Side-chain changes in a nanobody directed at a pyridoxamine 5'-phosphate oxidase family protein

A phenylalanine in a target loop marks the spot where all three CDRs of the starting nanobody meet. The target is a pyridoxamine 5'-phosphate oxidase family protein from a Dehalococcoidia bacterium, possibly a single domain of it. Every structure and outcome described here is computed, not measured.

Target sequence: MEGGMQFTFRELTDAEKDEFLKNNFWGILCFGGDEPYGVPIGYQYVNGNVIMGFAPTGRKMECVKRGRKVCFTICTPAAISPNFKEAYPFTSVIIDGDLEEIAEADRASYGLGPMPPGLKGVSFRIKQKRVGTLLSGLGP

Starting nanobody: QVQLVESGGALVQPGGSLRLSCAASGFKVSDGAMRWYRQAPGKEREWVAGMGVYFYLTSYEDSVKGRFTISRDDARNTVYLQMNSLKPEDTAVYYCNVLTFKEYWGQGTQVTVSS

Predicted starting complex, target first:
């Protein structure tokens, strides 16, 4: 069979990783343990930090009580299409780390605005331990 | 069909204030990342402020922090940029931007800060 697809793979540069994180807004946050939990969640990328907010109660907060180790996965195809070739280049960033709560007094140092009065949300950053990046392409 | 329509751009003196509005249709502003960008003549478009899915996760470019405030009205499906203590270097076309699984832009509104 002539000219089969050739997949190419490389890591992102630091600049490409930063741009990717700036230009995405959500990913899958995963907790481990006896009952693993993966949840879609929005984030912001501010001054090198991946920042997210939780409601003060619920399953995410119960997972945090059991442990703060998480894996956060962001990935984007080039397009969503019945033709899978149009999904390339396909980019992913996978962040292993610990959730660290952001206290109100520290919000400004992370580039965040103040918490609105009366709201009870909890903000976290991921204290990053390992960051895996991948750019998958199709060669000619 | 997603549409973003900015309004509120004007000529204003240094030290003045403006509020920009971005009315969205075709999606809920609570469902995506809402952002403001600006582009001065002859320069690349630059990010100014952002709001994540949780409206209290707001962020700002360093030069506007403390002067600009992004906010949202879910009932009106509208995002705002309150701009205070305006400086001549804030002169630009301001664009509303939404990022879902696709990126959408408004047509822009001109802000001019001059004496």
């Amino acid at each position: 069979m002539e000219g089969g697809m050739q997949f190419t793979f490389r890591e992102l540069t630091d600049a490409e990783k930063d741009e990717f994180l700036k230009n995405n807004f959500w990913g899958i946050l995963c907790f481990g343990g006896d009952e693993p939990y993966g949840v879609p969640i929005g984030y912001q990328y501010v001054n090198g930090n991946v920042i997210m907010g939780f409601a003060p109660t619920g399953r995410k907060m119960e997972c945090v009580k059991r442990g703060r180790k998480v894996c956060f996965t962001i990935c984007t195809p080039a397009a969503i299409s019945p033709n899978f070739k149009e999904a390339y280049p396909f980019t992913s960033v996978i962040i292993d780390g610990d959730l660290e709560e952001i206290a109100e007094a520290d919000r400004a140092s992370y580039g965040l605005g103040p918490m609105p009065p009366g709201l009870k949300g909890v903000s976290f950053r991921i204290k990053q331990k390992r960051v895996g990046t991948l750019l998958s392409g199709l060669g000619p | 069909q997603v549409q973003l329509v900015e309004s509120g751009g004007a000529l204003v003196q240094p030290g003045g204030s403006l509020r920009l509005s971005c009315a969205a249709s075709g999606f809920k502003v609570s469902d995506g990342a809402m952002r403001w960008y600006r582009q001065a003549p002859g320069k690349e478009r630059e990010w100014v402020a952002g709001m994540g899915v949780y409206f209290y996760l707001t962020s700002y470019e360093d030069s506007v922090k403390g002067r600009f405030t992004i906010s949202r009205d879910d009932a009106r499906n509208t995002v705002y940029l309150q701009m205070n203590s305006l400086k001549p270097e804030d002169t630009a076309v301001y664009y509303c931007n939404v990022l879902t699984f696709k990126e959408y832009w408004g047509q822009g509104t001109q802000v001019t800060v001059s004496s």

Numbering is sequential along each chain, and all changes are to the binder. Initially, binder Ala33, Val53 and Leu99 surround that phenylalanine, target Phe25. CDR2 hydrogen-bonds to target Gln44, on a strand, and reaches the target loop running from Gly113 to Leu119. Each design is built on, and compared with, the incumbent, the best design so far.

The design p.Tyr54Val+p.Thr58Gln+p.Thr100Met ranks lower than the start. In the starting complex, Tyr54 rests on target Gly53, Thr58 hydrogen-bonds to the target Gly113 backbone, and Thr100 in CDR3 grazes target Phe25. The variant cannot be placed reliably, and no single change can be blamed.

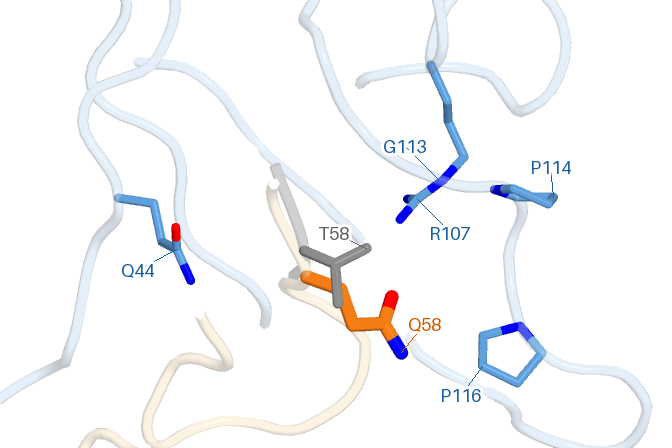
The change p.Thr58Gln near target Gly113 and Pro114, with the old side chain gray, the new one orange and target residues blue. Throughout, dashed lines are the polar contacts of just the one model drawn; some don't hold up in repeat predictions, and the text doesn't count them.

In CDR1, p.Ala33Leu is computed to be favorable. Alanine contacts only Phe25 on the target, whereas leucine also reaches Gln44, and framework Tyr60 now settles against target Gly113. The longer hydrophobic side chain probably fills space between the target's loop and strand. This design becomes the incumbent.

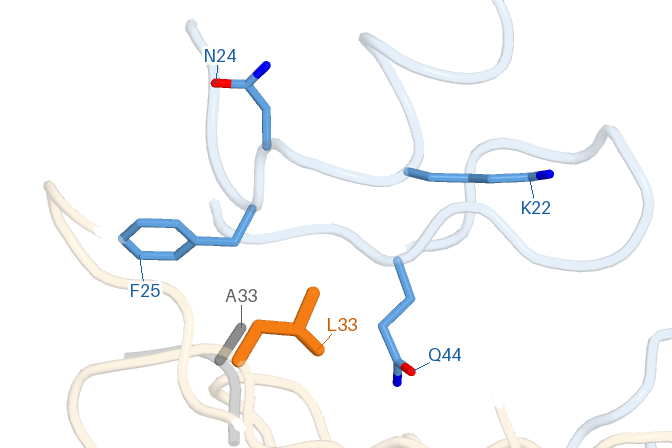
The change p.Ala33Leu with target Phe25 and Gln44.

The combination p.Met34Ala+p.Val53Pro+p.Tyr56Phe outperforms the incumbent in silico. Position 34 has no lasting target contact before or after. Val53 has none in the incumbent, but Pro53 lies against target Gly42, and binder Gly52 gains a backbone hydrogen bond to target Gln44. Phe56 retains the tyrosine's contacts with target Gly53, Met115, Pro116 and Leu119 and its backbone bond to Arg107, so the hydroxyl seems dispensable. Proline may help shape CDR2, but credit cannot be divided. All three changes are carried forward.

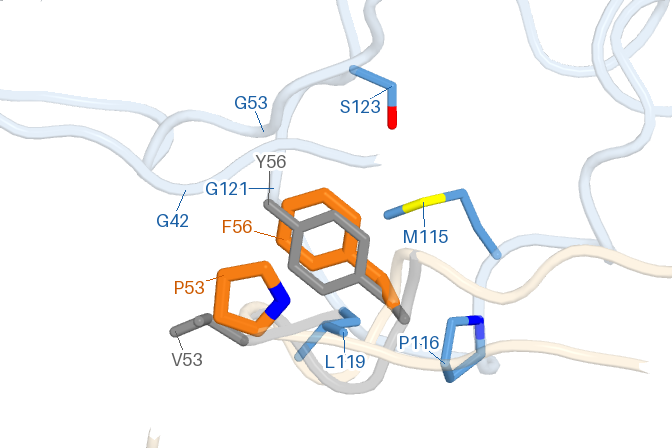
The changes p.Tyr56Phe and p.Val53Pro with target Gly42, Gly53, Met115, Pro116 and Leu119.

On its own, p.Thr58Leu is predicted to be very harmful. The Thr58 backbone pairs with that of target Gly113, and with leucine no dependable binding mode emerges. A small, polar, beta-branched residue may suit this close approach better than a bulkier one.

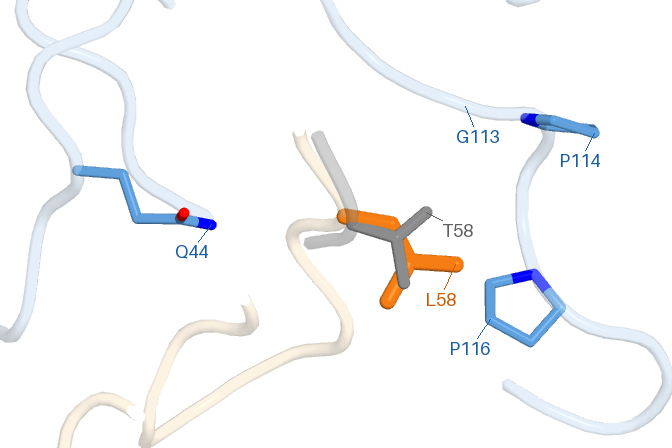
The change p.Thr58Leu beside target Gly113, Pro114 and Pro116.

With p.Pro53Met, the design ranks about level with the incumbent. Methionine trades proline's contact with target Gly42 for one with Phe25, and binder Gly52 loses its bond to target Gln44. The gain and losses may cancel, and proline stays.

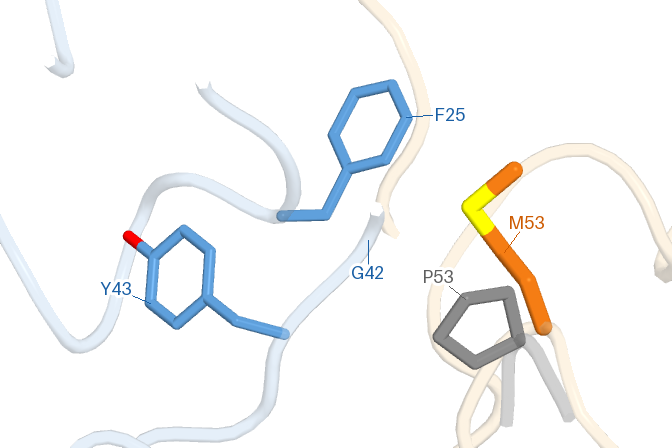
The change p.Pro53Met among target Phe25, Gly42 and Tyr43.

The CDR1 change p.Asp31Gly is predicted to be harmless, though without benefit. Both residues only brush target Phe25, so the carboxylate appears to contribute little. The incumbent is retained.

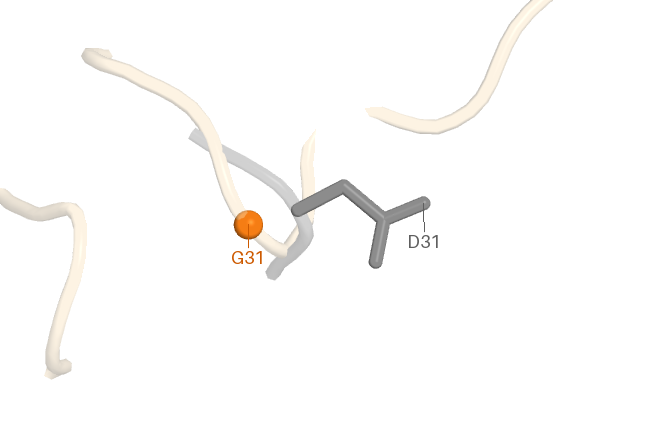
The change p.Asp31Gly, with no target residue near enough to draw.

The design p.Tyr54Ala+p.Ser59Ile+p.Phe101Trp underperforms badly in silico. Ala54 gives up the tyrosine's contacts with target Ile41 and Gly53. Ile59 touches target Gln44, Val46, Gly111 and Leu112 but cannot make serine's hydrogen bond to Gln44, while position 101 remains marginal to the interface. Binder Leu57 and Lys65 also gain contacts, with target Ile51 and Gly111 respectively. The added packing may fail to repay the lost hydrogen bond, although no change is isolated.

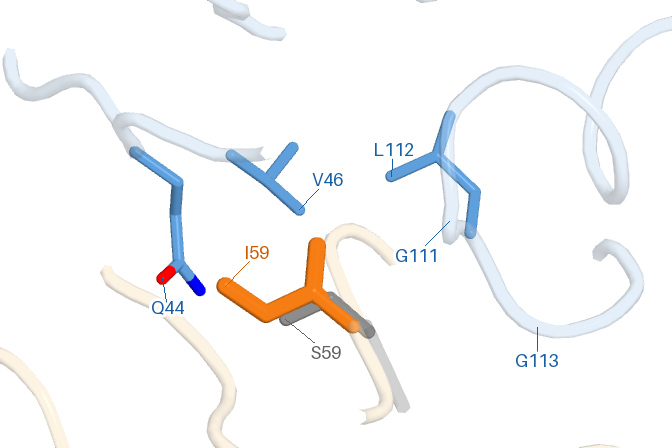
The change p.Ser59Ile with target Gln44, Val46, Gly111 and Leu112.

For p.Asp31Leu, the computed effect is neutral. Leucine skims target Phe25 just as aspartate does, apparently too distant to make use of its hydrophobic surface.

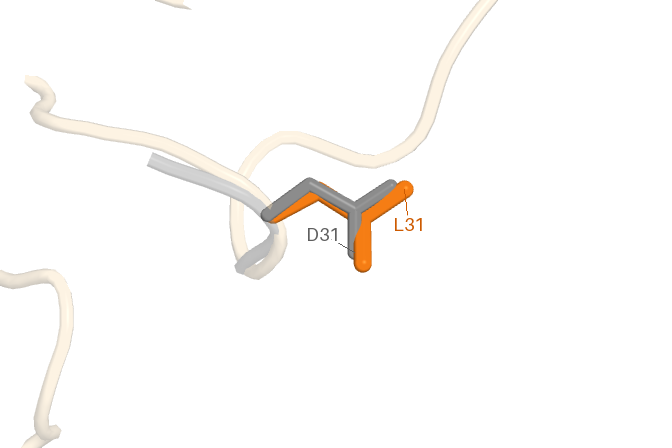
The change p.Asp31Leu, with no target residue within drawing range.

The CDR2 change p.Gly52Leu ranks far lower. Leucine presses on target Gly42, Tyr43 and Gln44, but the backbone hydrogen bond to Gln44 disappears, as does the contact of binder Pro53 with target Gly42. Glycine, lacking a side chain, probably lets CDR2 lie close against this strand.

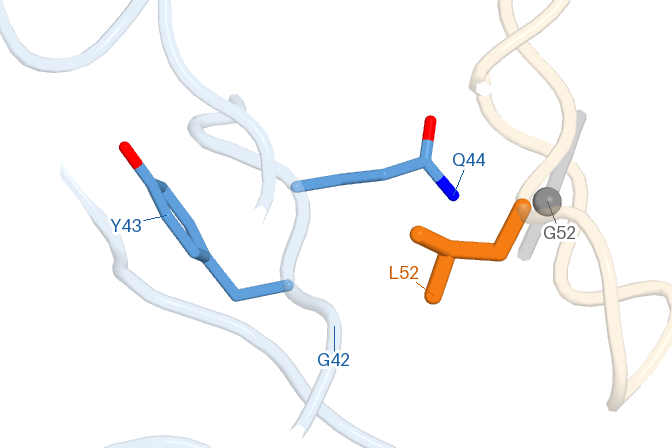
The change p.Gly52Leu against target Gly42, Tyr43 and Gln44.

Introducing p.Leu33Pro is computed to be strongly unfavorable. Proline still meets target Phe25 but no longer Gln44. Binder Gly52 also loses its bond to target Gln44, and Leu99 parts from target Asn24. The short ring probably cannot span the gap, and its constrained backbone may disturb neighboring loops.

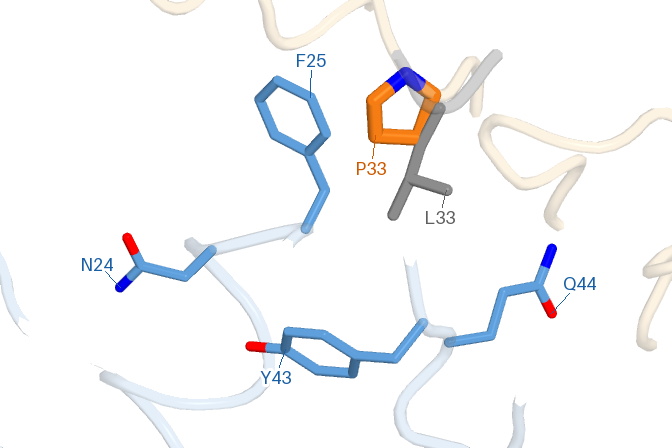
The change p.Leu33Pro with target Asn24, Phe25 and Gln44.

The change p.Tyr54Pro is predicted to be helpful. Proline keeps the contact with target Gly53 and gives up Ile41, while binder Leu57 gains packing against target Gln44, Ile51 and Leu112. The benefit therefore seems indirect: consecutive prolines may hold CDR2 in a shape that seats Leu57 more deeply. This design is the new incumbent.

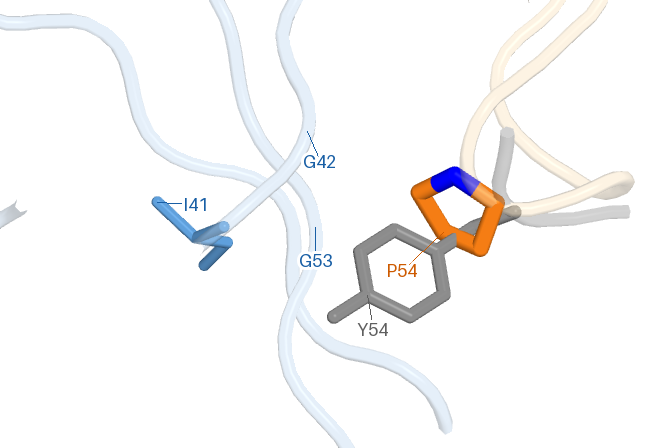
The change p.Tyr54Pro near target Ile41, Gly42 and Gly53.

Together, p.Asp31Leu+p.Gly50His+p.Thr58His rank much lower. Leu31 stays peripheral, and His50 leans on target Gln44, which glycine hardly reaches. His58 preserves the backbone pairing with target Gly113, packs against it and hydrogen-bonds to the Pro114 backbone. Binder Ser59 gains target Leu112, but Phe56 loses target Leu119 and Leu57 no longer packs against target Gln44. Since p.Asp31Leu alone is neutral in an earlier incumbent, crowding by one or both histidines is the likelier cause.

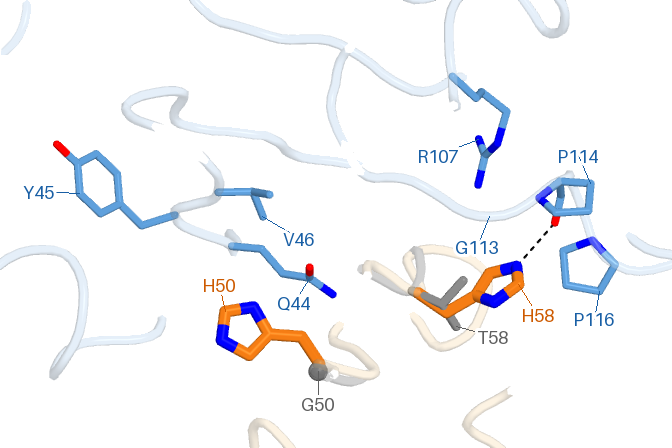
The changes p.Thr58His and p.Gly50His with target Gln44, Gly113 and Pro114.

Little changes in rank with p.Phe55Glu. Glutamate contacts target Leu119 as phenylalanine does, although binder Pro53, Pro54 and Phe56 lose their respective contacts with target Phe25, Gly53 and Leu119. The contacts do not explain why these losses cost so little. Phenylalanine is kept.

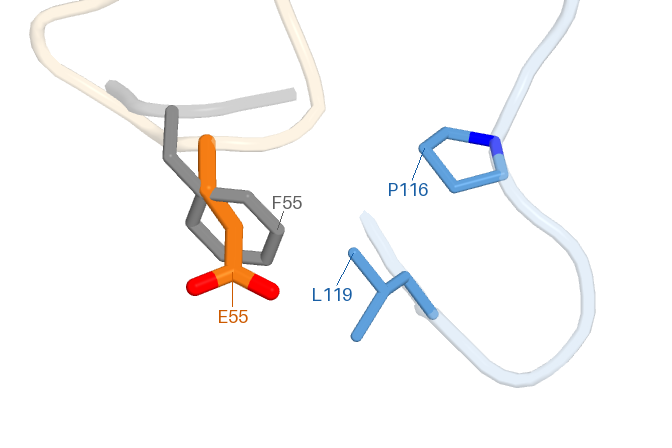
The change p.Phe55Glu beside target Pro116 and Leu119.

The design p.Asp31Gly+p.Gly32Pro+p.Thr58Leu underperforms in silico. Positions 31 and 32 lose their faint contact with target Phe25. Here Leu58 maintains the backbone pairing with target Gly113, but binder Phe56 separates from target Leu119, and Leu57 stops packing on target Gln44 and Leu112. Given its earlier result alone, Leu58 is a plausible culprit, though Pro32 may contribute.

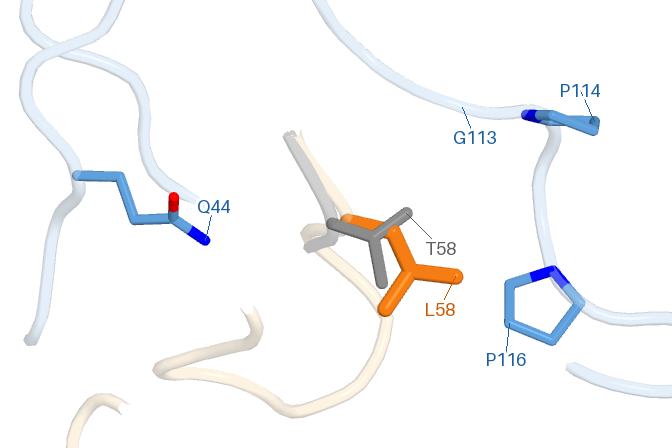
The change p.Thr58Leu with target Gln44, Gly113 and Pro114.

Combining p.Gly52Asp+p.Phe55Ile+p.Thr100Val is predicted to be severely harmful. In the incumbent, Gly52 bonds to target Gln44, Phe55 lies on target Leu119, and Thr100 scarcely meets target Phe25. The variant yields no trustworthy placement. A side chain at position 52 is suspect, as with leucine, but the other changes cannot be excluded.

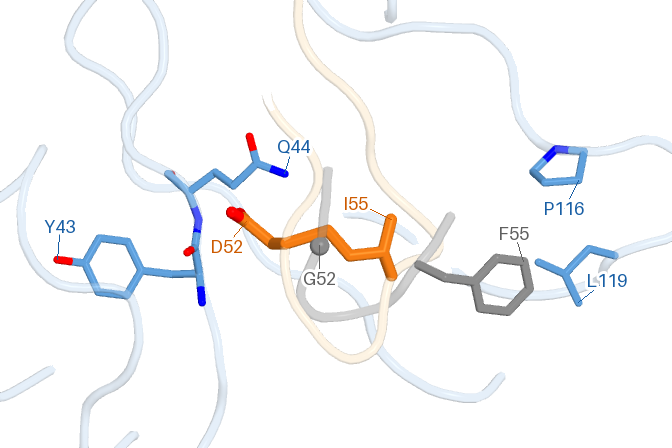
The changes p.Gly52Asp and p.Phe55Ile, overlaid on the earlier design's pose, with target Tyr43, Gln44, Pro116 and Leu119.

The conservative p.Asp31Glu ranks essentially the same as the incumbent and is not adopted. The longer acid still only grazes target Phe25, consistent with the indifference of this position to glycine and leucine.

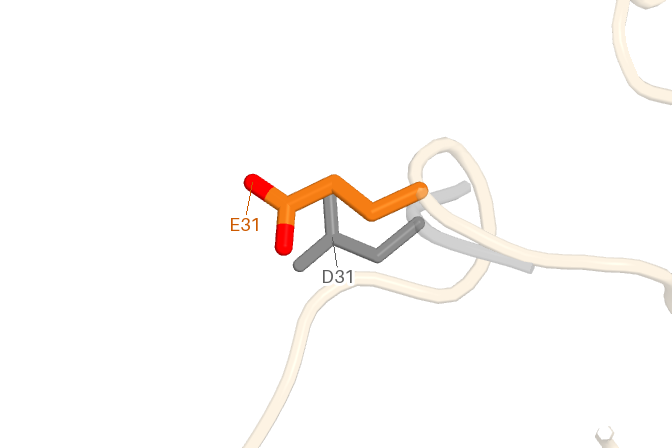
The change p.Asp31Glu, with no target residue close enough to show.

The design p.Leu33Trp is computed to be highly unfavorable. Tryptophan contacts target Phe25 but not Gln44. Binder Pro53 loses target Phe25, and Leu99 loses target Asn23 and Asn24. The indole is probably too large and pushes its neighbors away from the target loop.

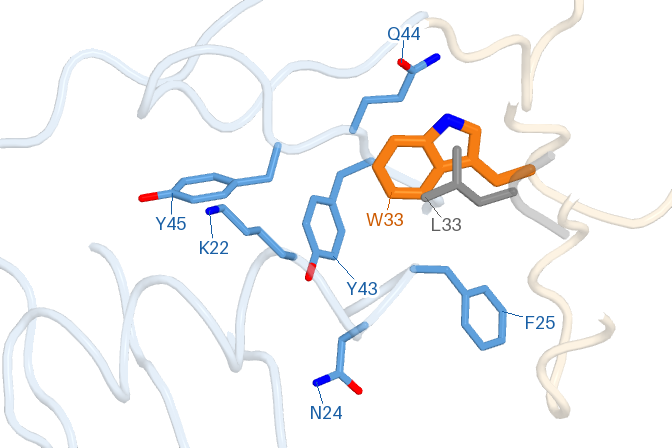
The change p.Leu33Trp among target Asn24, Phe25, Tyr43 and Gln44.

The best design overall carries p.Ala33Leu+p.Met34Ala+p.Val53Pro+p.Tyr54Pro+p.Tyr56Phe. It ranks far higher than the start, and its interface is predicted with confidence.

Final nanobody: QVQLVESGGALVQPGGSLRLSCAASGFKVSDGLARWYRQAPGKEREWVAGMGPPFFLTSYEDSVKGRFTISRDDARNTVYLQMNSLKPEDTAVYYCNVLTFKEYWGQGTQVTVSS

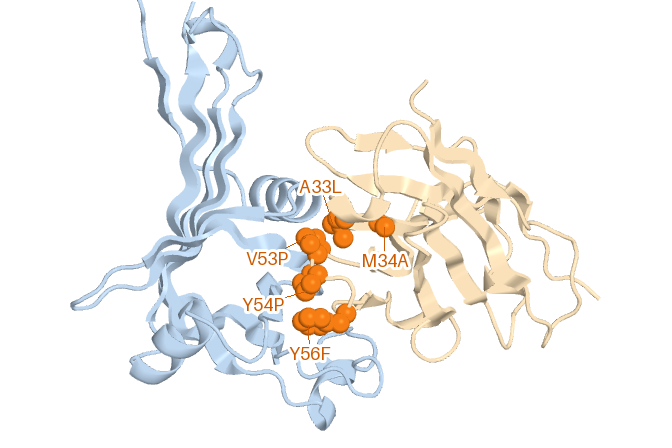
The whole final complex, with the target pale blue, the binder pale orange and side chains that differ from the start as orange spheres.

Against this target, the predictions favor a medium-sized aliphatic residue at binder position 33, where leucine bridges target Phe25 and Gln44. Binder Leu99 packs on target Asn23 to Phe25, and Arg35 bonds to the target Lys22 backbone. CDR2 carries most of the modelled interface, with glycine at 52, proline at 54, and proline or methionine at 53. An aromatic ring at 56 lies among target Gly53, Met115, Pro116 and Leu119, while Leu57 packs on target Ile51, Met52 and Leu112. Small polar residues are retained next: Thr58 pairs with the target Gly113 backbone, and Ser59 bonds to target Gln44. Framework Tyr60 and Lys65 add bonds to the backbone of target Gly111 and Ala108. Position 31 accepts varied chemistry, and 55 tolerates glutamate.

The predictions disfavor proline or tryptophan at 33, a side chain at 52, and larger residues at 58. Histidine at 50 and isoleucine at 59 also warrant caution, although both appear only in combinations. Extra contacts from a bulkier residue are not expected to help when they cost CDR2 its close fit and its hydrogen bonds to target Gln44.